# A helical minibinder against a Marinimicrobia DUF503 protein

The starting design is an 89-residue helical minibinder that lays its first helix across the β-strands of its target, a DUF503 domain-containing protein from a Marinimicrobia bacterium. All structures and binding outcomes here come from computation, not measurement.

Target sequence: MIAALKIEIFISTSQSLKDKRRVVNRIKGRLRSRFNISVAETGGNDKWQRAELTLALASNSKNHLEKEIQNVRIAMDNICLGYAEILSETLDFF

Starting design: MTEEQERDSELALQLAAKMVIVAETGRSQGLITEEEYQELLAIVKIVLAIEKNPKILSLENLEKAFKEFVKKAEKLGVDVEEVFKDMAQ

In silico complex, binder last:
């Protein structure tokens, strides 16, 4: 089973694409250090204050997958605090 | 499950997750239609079916599905290289 978590963020502190790249790379790095996930920026590439990130988590246990999703959401809130605001989240299972 | 089956199961799950990222990128960036997105997901579902069935869980079957996915994604103009480079060490 695969969970895809698509998250749109607003980076209020960003004043350039360079600022956004720094924040996005920080978010991706912190997520990868804590979780066994695949993460990509899937949208907002030309926006200096917005990014769409897609995270994919895999497990043969639905219960484990759901627990990992909850832990990722908590981590995202903590990582974004003071840097970015989560505008929307979409969760799909495959 | 044997240690070999457990390894192959983990590989299948990792492949499927990265394939989902490729498909979602293609759809979100407007590079592929919804029908083309579902075609990529059909291969993801094949990988997940292989993972669940010990009788067909093998590196050979996973490699076949992976090659088919890459071929289809590249034909549609969706980049696969960056997503899968994280698997190389």
């Amino acid at each position: 089973m695969i969970a895809a978590l698509k998250i749109e963020i607003f980076i209020s502190t960003s004043q350039s694409l360079k600022d956004k790249r720094r924040v996005v790379n920080r978010i991706k790095g912190r997520l990868r250090s804590r979780f066994n996930i695949s993460v990509a920026e899937t949208g907002g590439n030309d926006k200096w204050q917005r990014a769409e990130l897609t995270l994919a988590l895999a497990s043969n246990s639905k219960n484990h997958l759901e627990k990992e999703i909850q832990n990722v959401r908590i981590a995202m809130d903590n990582i974004c605090l003071g840097y970015a605001e989560i505008l929307s989240e979409t969760l799909d299972f495959f | 499950m044997t240690e070999e089956q457990e390894r192959d199961s983990e590989l299948a799950l990792q492949l499927a997750a990265k394939m989902v990222i490729v498909a979602e990128t293609g759809r979100s960036q407007g590079l592929i239609t919804e029908e083309e997105y579902q075609e990529l997901l059909a291969i993801v579902k094949i990988v997940l079916a292989i993972e669940k069935n010990p009788k067909i869980l093998s590196l050979e079957n996973l490699e076949k599905a992976f090659k088919e996915f890459v071929k289809k994604a590249e034909k549609l103009g969706v980049d696969v290289e960056e997503v899968f480079k994280d698997m190389a060490q």

On binder helix 1, L13 rests against target A58 and S59, while A16, A17 and V20 gather around target I2. Binder I21 lies over target S38, T54, L55 and A56. Helix 2 extends this largely nonpolar surface, with L41 against target F94 and L48 against target I2.

Among the binder's polar residues, K18 hydrogen-bonds to target S38, E24 forms a salt bridge with target K6, and S28 hydrogen-bonds to target K6 and E52. Binder R27 puts a like charge near that same lysine.

Each mutant is made from and compared with the baseline, meaning the best design so far. Replacements always refer to binder positions.

## Helix 1 across the strands

I21E with E51D performs about as well as the starting design in silico, so neither is kept. Binder position 21 loses steady contact with the target, as might be expected when a charge replaces a packed hydrocarbon side chain. Binder E51 only grazes target N60, whereas D51 packs against and hydrogen-bonds to target S38. The binder adopts a different pose, so the tie does not show that the original arrangement tolerates glutamate.

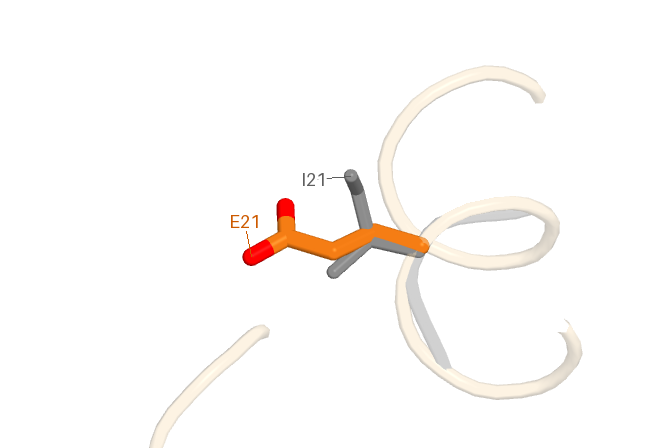
I21E is shown with the old binder laid onto the new pose, the old side chain gray and the new one orange; target residues, blue in close-ups, are too distant to be drawn here. Dashes in these pictures mark polar contacts in a single prediction; some don't hold up in repeat predictions, and the text doesn't count them.

For T25N with Q29N, the predicted effect is negative. Both positions start at the fringe of the interface and become more engaged: binder N25 packs against target T42, and N29 hydrogen-bonds to that residue's backbone. However, binder K18 loses its bond to target S38, and binder S28 stops packing against target T42. The new contacts may not repay those losses.

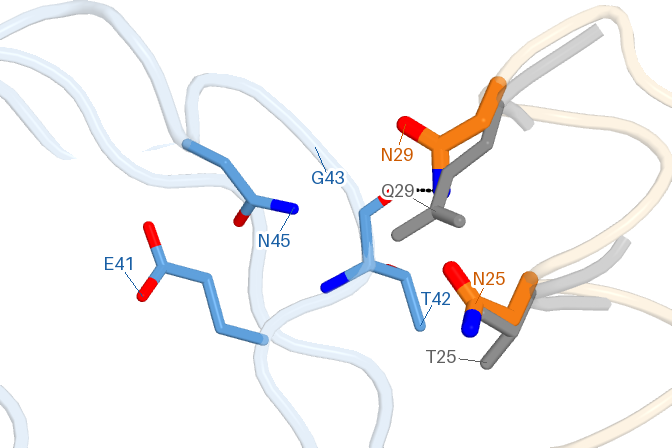
Q29N and T25N are shown beside target E41, T42, G43 and N45.

A mutant carrying I21F and T25D underperforms by a wide margin in silico. It cannot be placed reliably on the target, leaving no new contacts to compare. The ring may be too bulky for the space isoleucine fills over the strands, or aspartate may be unwelcome near target T42.

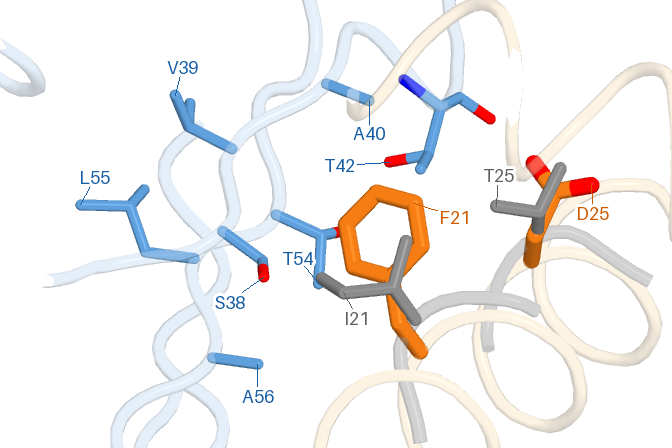
I21F and T25D appear with target S38, V39, A40, T42, T54, L55 and A56.

## The patch around target I2 and the helix 4 contacts

L13I with L48F outperforms the starting design in silico and becomes the baseline. Binder I13 keeps the contact with target A58 but gives up S59, while F48 packs against target I2 as the leucine does. Binder V20 and I21 lose some packing.

The gains lie elsewhere. Binder Q29 hydrogen-bonds to target N45, and D86 on helix 4 makes a salt bridge and a backbone hydrogen bond with target K28. The pair may shift how the binder sits and bring these polar groups within reach, though neither replacement can be credited alone.

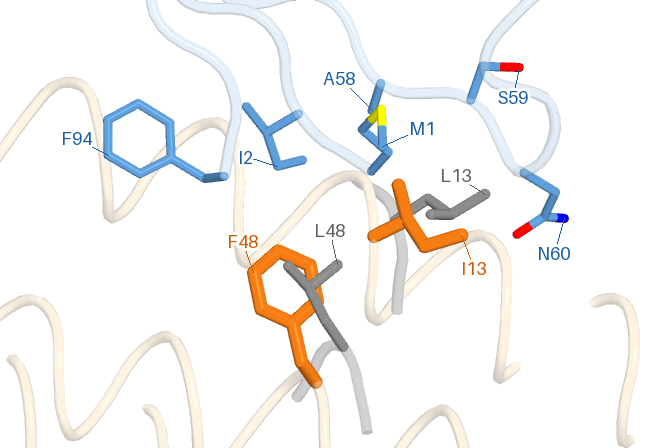
L13I and L48F are drawn with target M1, I2, A58, S59, N60 and F94.

The predicted effect of I13W with D86Y is strongly negative. Tryptophan reaches beyond target A58 to M1 and I2. Tyrosine keeps the backbone bond to target K28 but loses the aspartate's salt bridge, its packing against target A40 and its bond to the backbone of target E41. Binder K18 and Q29 also lose their hydrogen bonds. The added aromatic surface appears a poor exchange for these polar interactions.

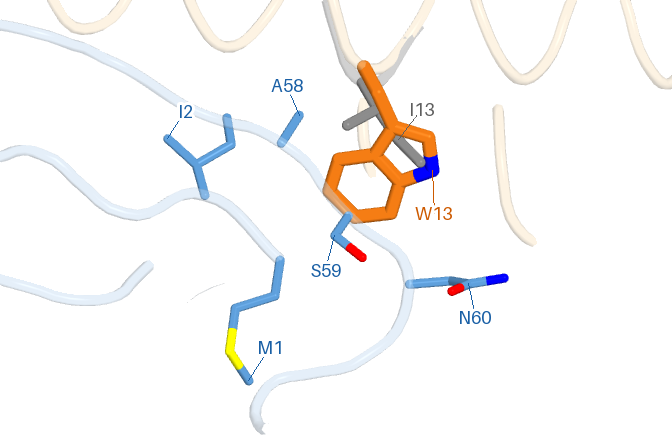
I13W is shown near target M1, I2, A58, S59 and N60.

Combining A17F and D86Q gives a mutant that greatly underperforms in silico. No dependable pose emerges. In the baseline, binder A17 sits against target I2, where there is probably little room for a ring. Glutamine also removes the charge that binder D86 pairs with target K28, so either replacement could be responsible.

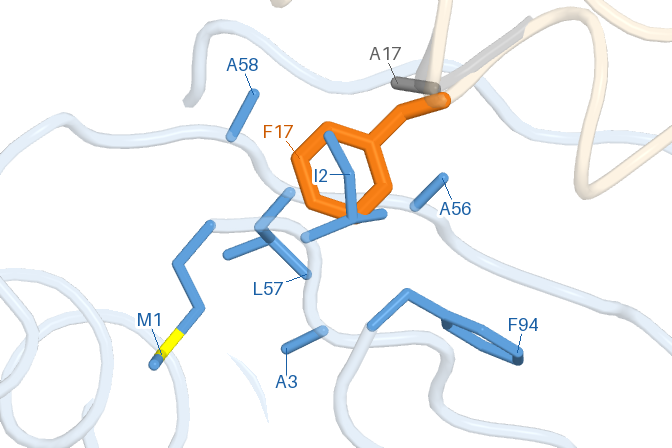
A17F, with the mutant laid onto the earlier design's pose, is shown among target residues including I2, A56, A58 and F94.

Q29H with M87L has a large negative predicted effect. Histidine preserves the hydrogen bond to target N45 and adds one to the backbone of target T42. Leucine preserves the backbone bond to target R32 and adds packing against target S38, V39 and A40. The only contact lost is between binder K18 and target S38, so the contacts do not readily explain a drop this large.

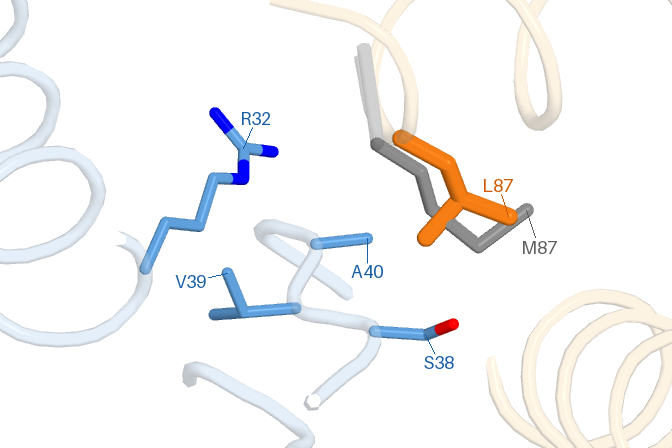
M87L appears beside target R32, S38, V39 and A40.

## The nonpolar center and its edges

With I13L and I21V, the design falls far short of the baseline in silico. Binder position 13 trades target A58 for S59, and the shorter valine touches target A40 instead of V39 while retaining S38 and A56. Binder Q29 loses its bond to target N45. Binder D86 loses its salt bridge and backbone bond to target K28, which pairs with binder E82 instead. A smaller side chain at the center may alter the seating enough to disturb these outer contacts.

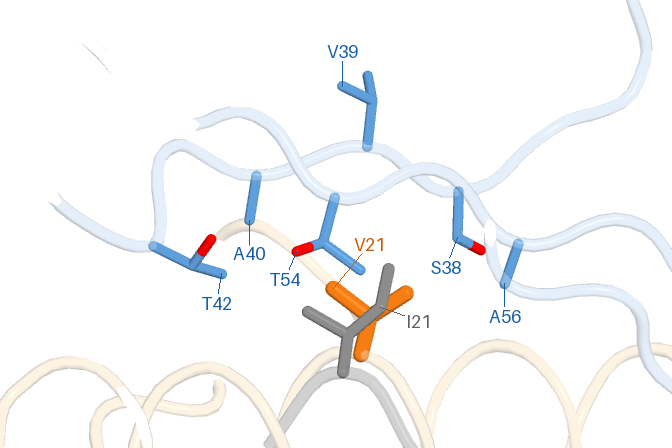
I21V is drawn with target S38, V39, A40, T42, T54 and A56.

With I13L and L41I, the predicted effect is positive, and both are carried forward alongside F48. The restored leucine contacts target S59 and N60 in place of A58. Binder I41 keeps the packing against target F94, and binder E10 gains a hydrogen bond to target N36. Isoleucine branches closer to the backbone than leucine and may fit better beside the aromatic ring. Since the previous mutant shares I13L, the gap between them points to a cost of I21V, a benefit of L41I, or both.

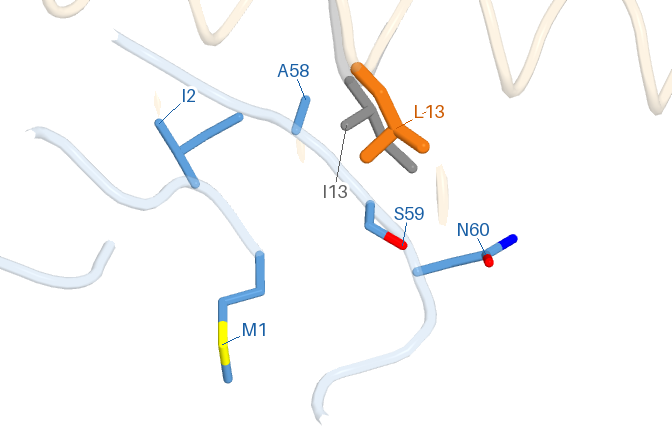
I13L is shown with target M1, I2, A58, S59 and N60.

I21M paired with E51H underperforms the new baseline heavily in silico. Methionine retains the isoleucine's partners and adds target A40, while histidine turns a glancing contact with target N60 into a hydrogen bond. Elsewhere on helix 1, E10 and K18 lose their bonds to target N36 and S38, and A16 comes away from target I2. The longer, more flexible methionine may seat the helix less well, although its effect is not isolated.

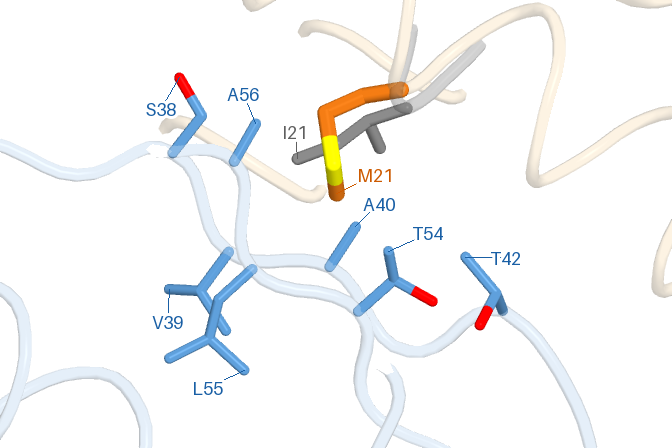
I21M appears with target S38, V39, A40, T42, T54, L55 and A56.

The predicted effect is strongly negative for E10L with M87W. Leucine's side chain cannot make the glutamate's hydrogen bond and merely brushes target N36. Binder M87 lightly touches target R32 and S38 through A40, but W87 finds no steady partner. Binder K18 loses its bond to target S38, A17 leaves target I2, and I21 exchanges target V39 for L55. Neither new hydrophobic side chain seems to find a surface to cover.

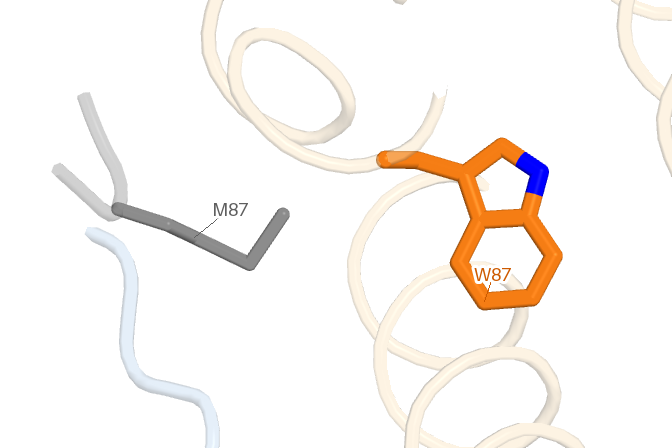
M87W is shown with the old binder laid onto the new pose, with no target residue near enough to draw.

## The charged patch at target K6 and E52, and the packing beside it

E24F with D86N underperforms in silico. Phenylalanine packs against target A4, T54 and F94 but gives up the salt bridge to target K6. Asparagine keeps most of the aspartate's contacts, with a hydrogen bond replacing the salt bridge to target K28. Binder M87 gains packing against target A40, while A17 loses target I2. Both replacements remove an acid facing a target lysine, which plausibly outweighs the added packing.

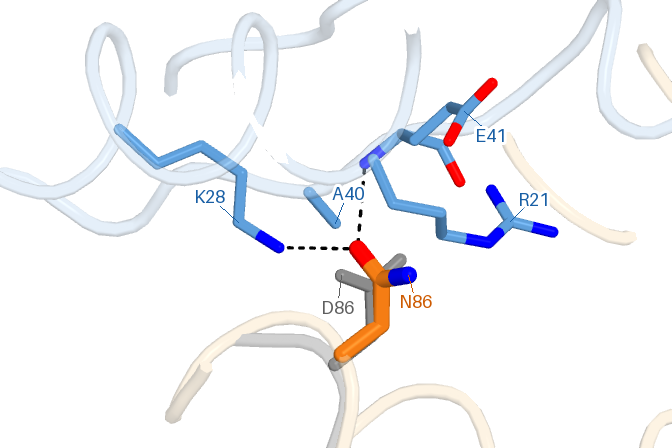
D86N is drawn beside target R21, K28, A40 and E41.

For A17L with V20E, the predicted effect is negative and large. The mutant has no trustworthy modelled placement. In the baseline, these positions cover target I2, A56 and F94. Leucine may crowd the close approach of the helix, and glutamate would bring a charge onto a nonpolar surface.

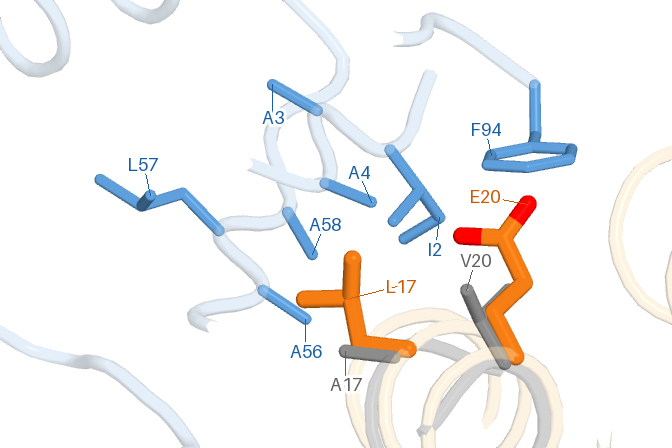
A17L and V20E, with the mutant laid onto the earlier design's pose, appear with target residues including I2, A4, A56 and F94.

S28K together with Q89H has a negative predicted effect. The binder's new lysine forms a salt bridge with target E52 in place of serine's hydrogen bond and still packs against target T42. Histidine retains the backbone bond to target R32. Binder E24 now lies near target D92 instead of E52, exchanging one like-charge neighbor for another. These contacts offer no clear explanation, though confining a long lysine near target K6 could carry a cost.

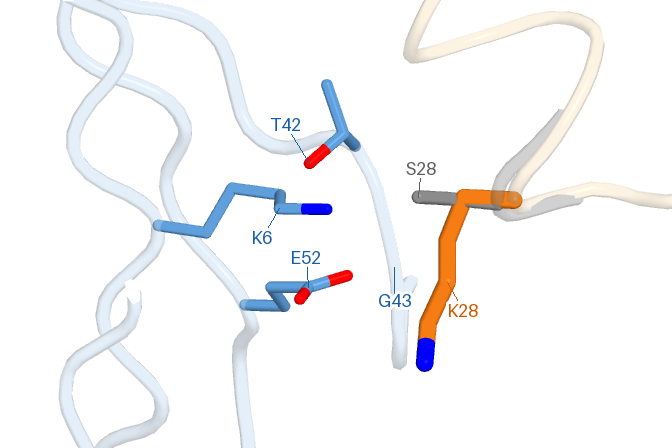
S28K is shown with target K6, T42, G43 and E52.

The mutant with L13F and M87A underperforms severely in silico. Phenylalanine adds target A58 to the leucine's contacts, and alanine skims the same target residues as methionine. Binder V20 gains target I2, and D86 gains a backbone bond to target R32. Against that, binder E10 and K18 lose their hydrogen bonds and A17 loses target I2. The ring may displace this stretch of helix 1, but the alanine could also contribute.

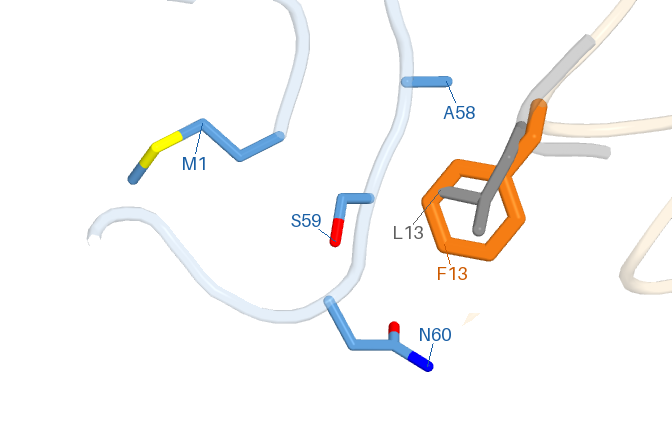
L13F appears next to target M1, A58, S59 and N60.

Introducing K18H and E24H has a strongly negative predicted effect. Binder H18 still hydrogen-bonds to target S38, while H24 packs against target T54 and F94 without a salt bridge to K6. Other contacts rearrange: binder L13 and V20 gain packing and E51 bonds to target N60, but E10 loses target N36 and A17 loses target I2. Taken with the E24F mutant, this suggests that a ring is a poor substitute for the acid at position 24.

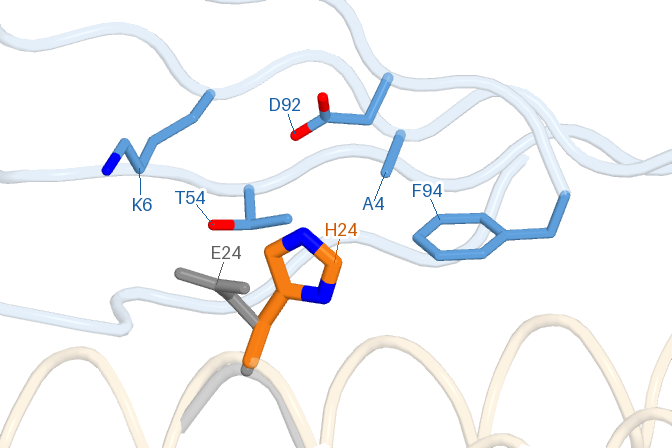
E24H is drawn with target A4, K6, T54, D92 and F94.

## Around target F94 and across the strands

F48L with M87I outperforms the baseline in silico, and both replacements are kept. Back at leucine, binder position 48 lets go of target M1 but holds I2 and F94. Where methionine makes only light contact, binder I87 packs against target S38 and has a backbone hydrogen bond to target R32. Binder L13 gains target A58 and V20 gains target I2, suggesting a snugger fit for helix 1. The bond from binder K18 to target S38 disappears here too, so its loss alone is unlikely to explain the earlier setbacks.

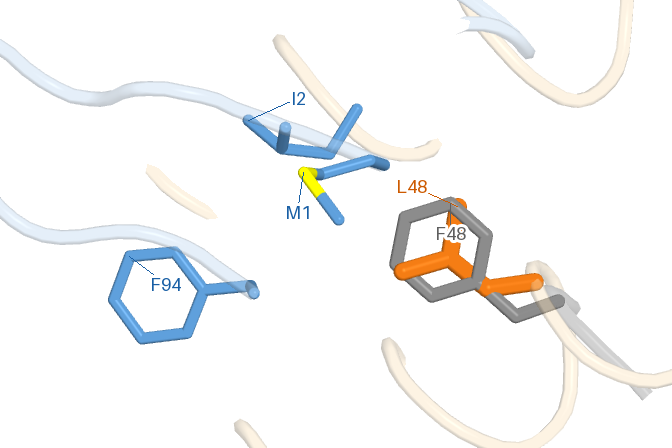
F48L is shown against target M1, I2 and F94.

S28P with I41F underperforms by a large margin in silico. Proline loses serine's hydrogen bond to target E52 and only grazes target K6, T42 and E52. Having no backbone amide hydrogen, it may also distort helix 1. Binder F41 contacts target F94 as isoleucine does, but V20 stops packing against target I2 and E24 against target K6. Either helix distortion or the ring's bulk could account for this loosening.

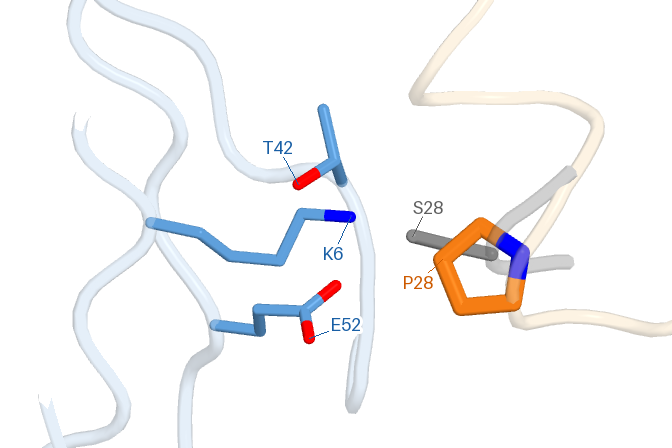
S28P appears with target K6, T42 and E52.

## The whole interface

The best design overall is the mutant produced by F48L and M87I, which far outperforms the starting design in silico. Binder positions 13 and 48 have both returned to leucine, leaving L41I and M87I as the only net replacements.

Final design: MTEEQERDSELALQLAAKMVIVAETGRSQGLITEEEYQELIAIVKIVLAIEKNPKILSLENLEKAFKEFVKKAEKLGVDVEEVFKDIAQ

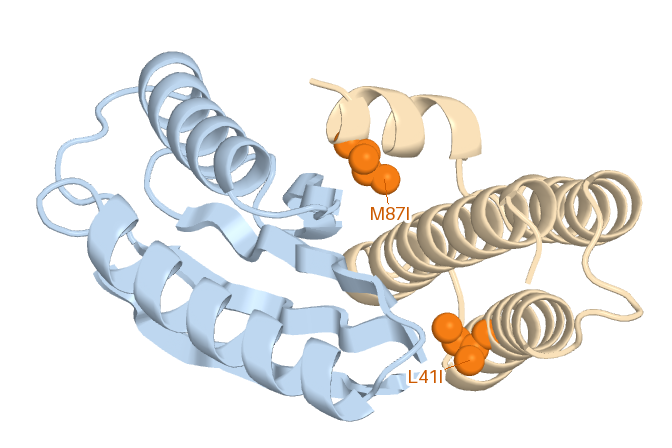
The final complex is shown with the target pale blue, the binder pale orange and the side chains that differ from the start as orange spheres.

Because replacements come in pairs, preferences at single positions remain inferences. The predictions favor a compact aliphatic face on binder helix 1: leucine at 13 against target A58 and S59, alanines at 16 and 17 over target I2, valine at 20 against target I2 and F94, and isoleucine at 21 over target S38, V39 and A56. Binder I41 and L48 complete the cover of target F94 and I2, while I87 adds packing against target S38.

Around this center, the predictions favor acids at binder positions 24 and 86, facing target K6 and K28. They also favor hydrogen-bonding side chains at the rim, with binder E10, S28 and Q29 meeting target N36, E52 and N45, respectively. Binder positions 87 and 89 hold target R32 through backbone bonds.

The predictions generally disfavor mutants that add bulk at binder position 13 or 17, put a charge at 20, resize I21, remove either lysine-facing acid or place proline in helix 1. Several such mutants gain local contacts and still rank lower, so a replacement is best judged by how the whole binder sits on the target afterward.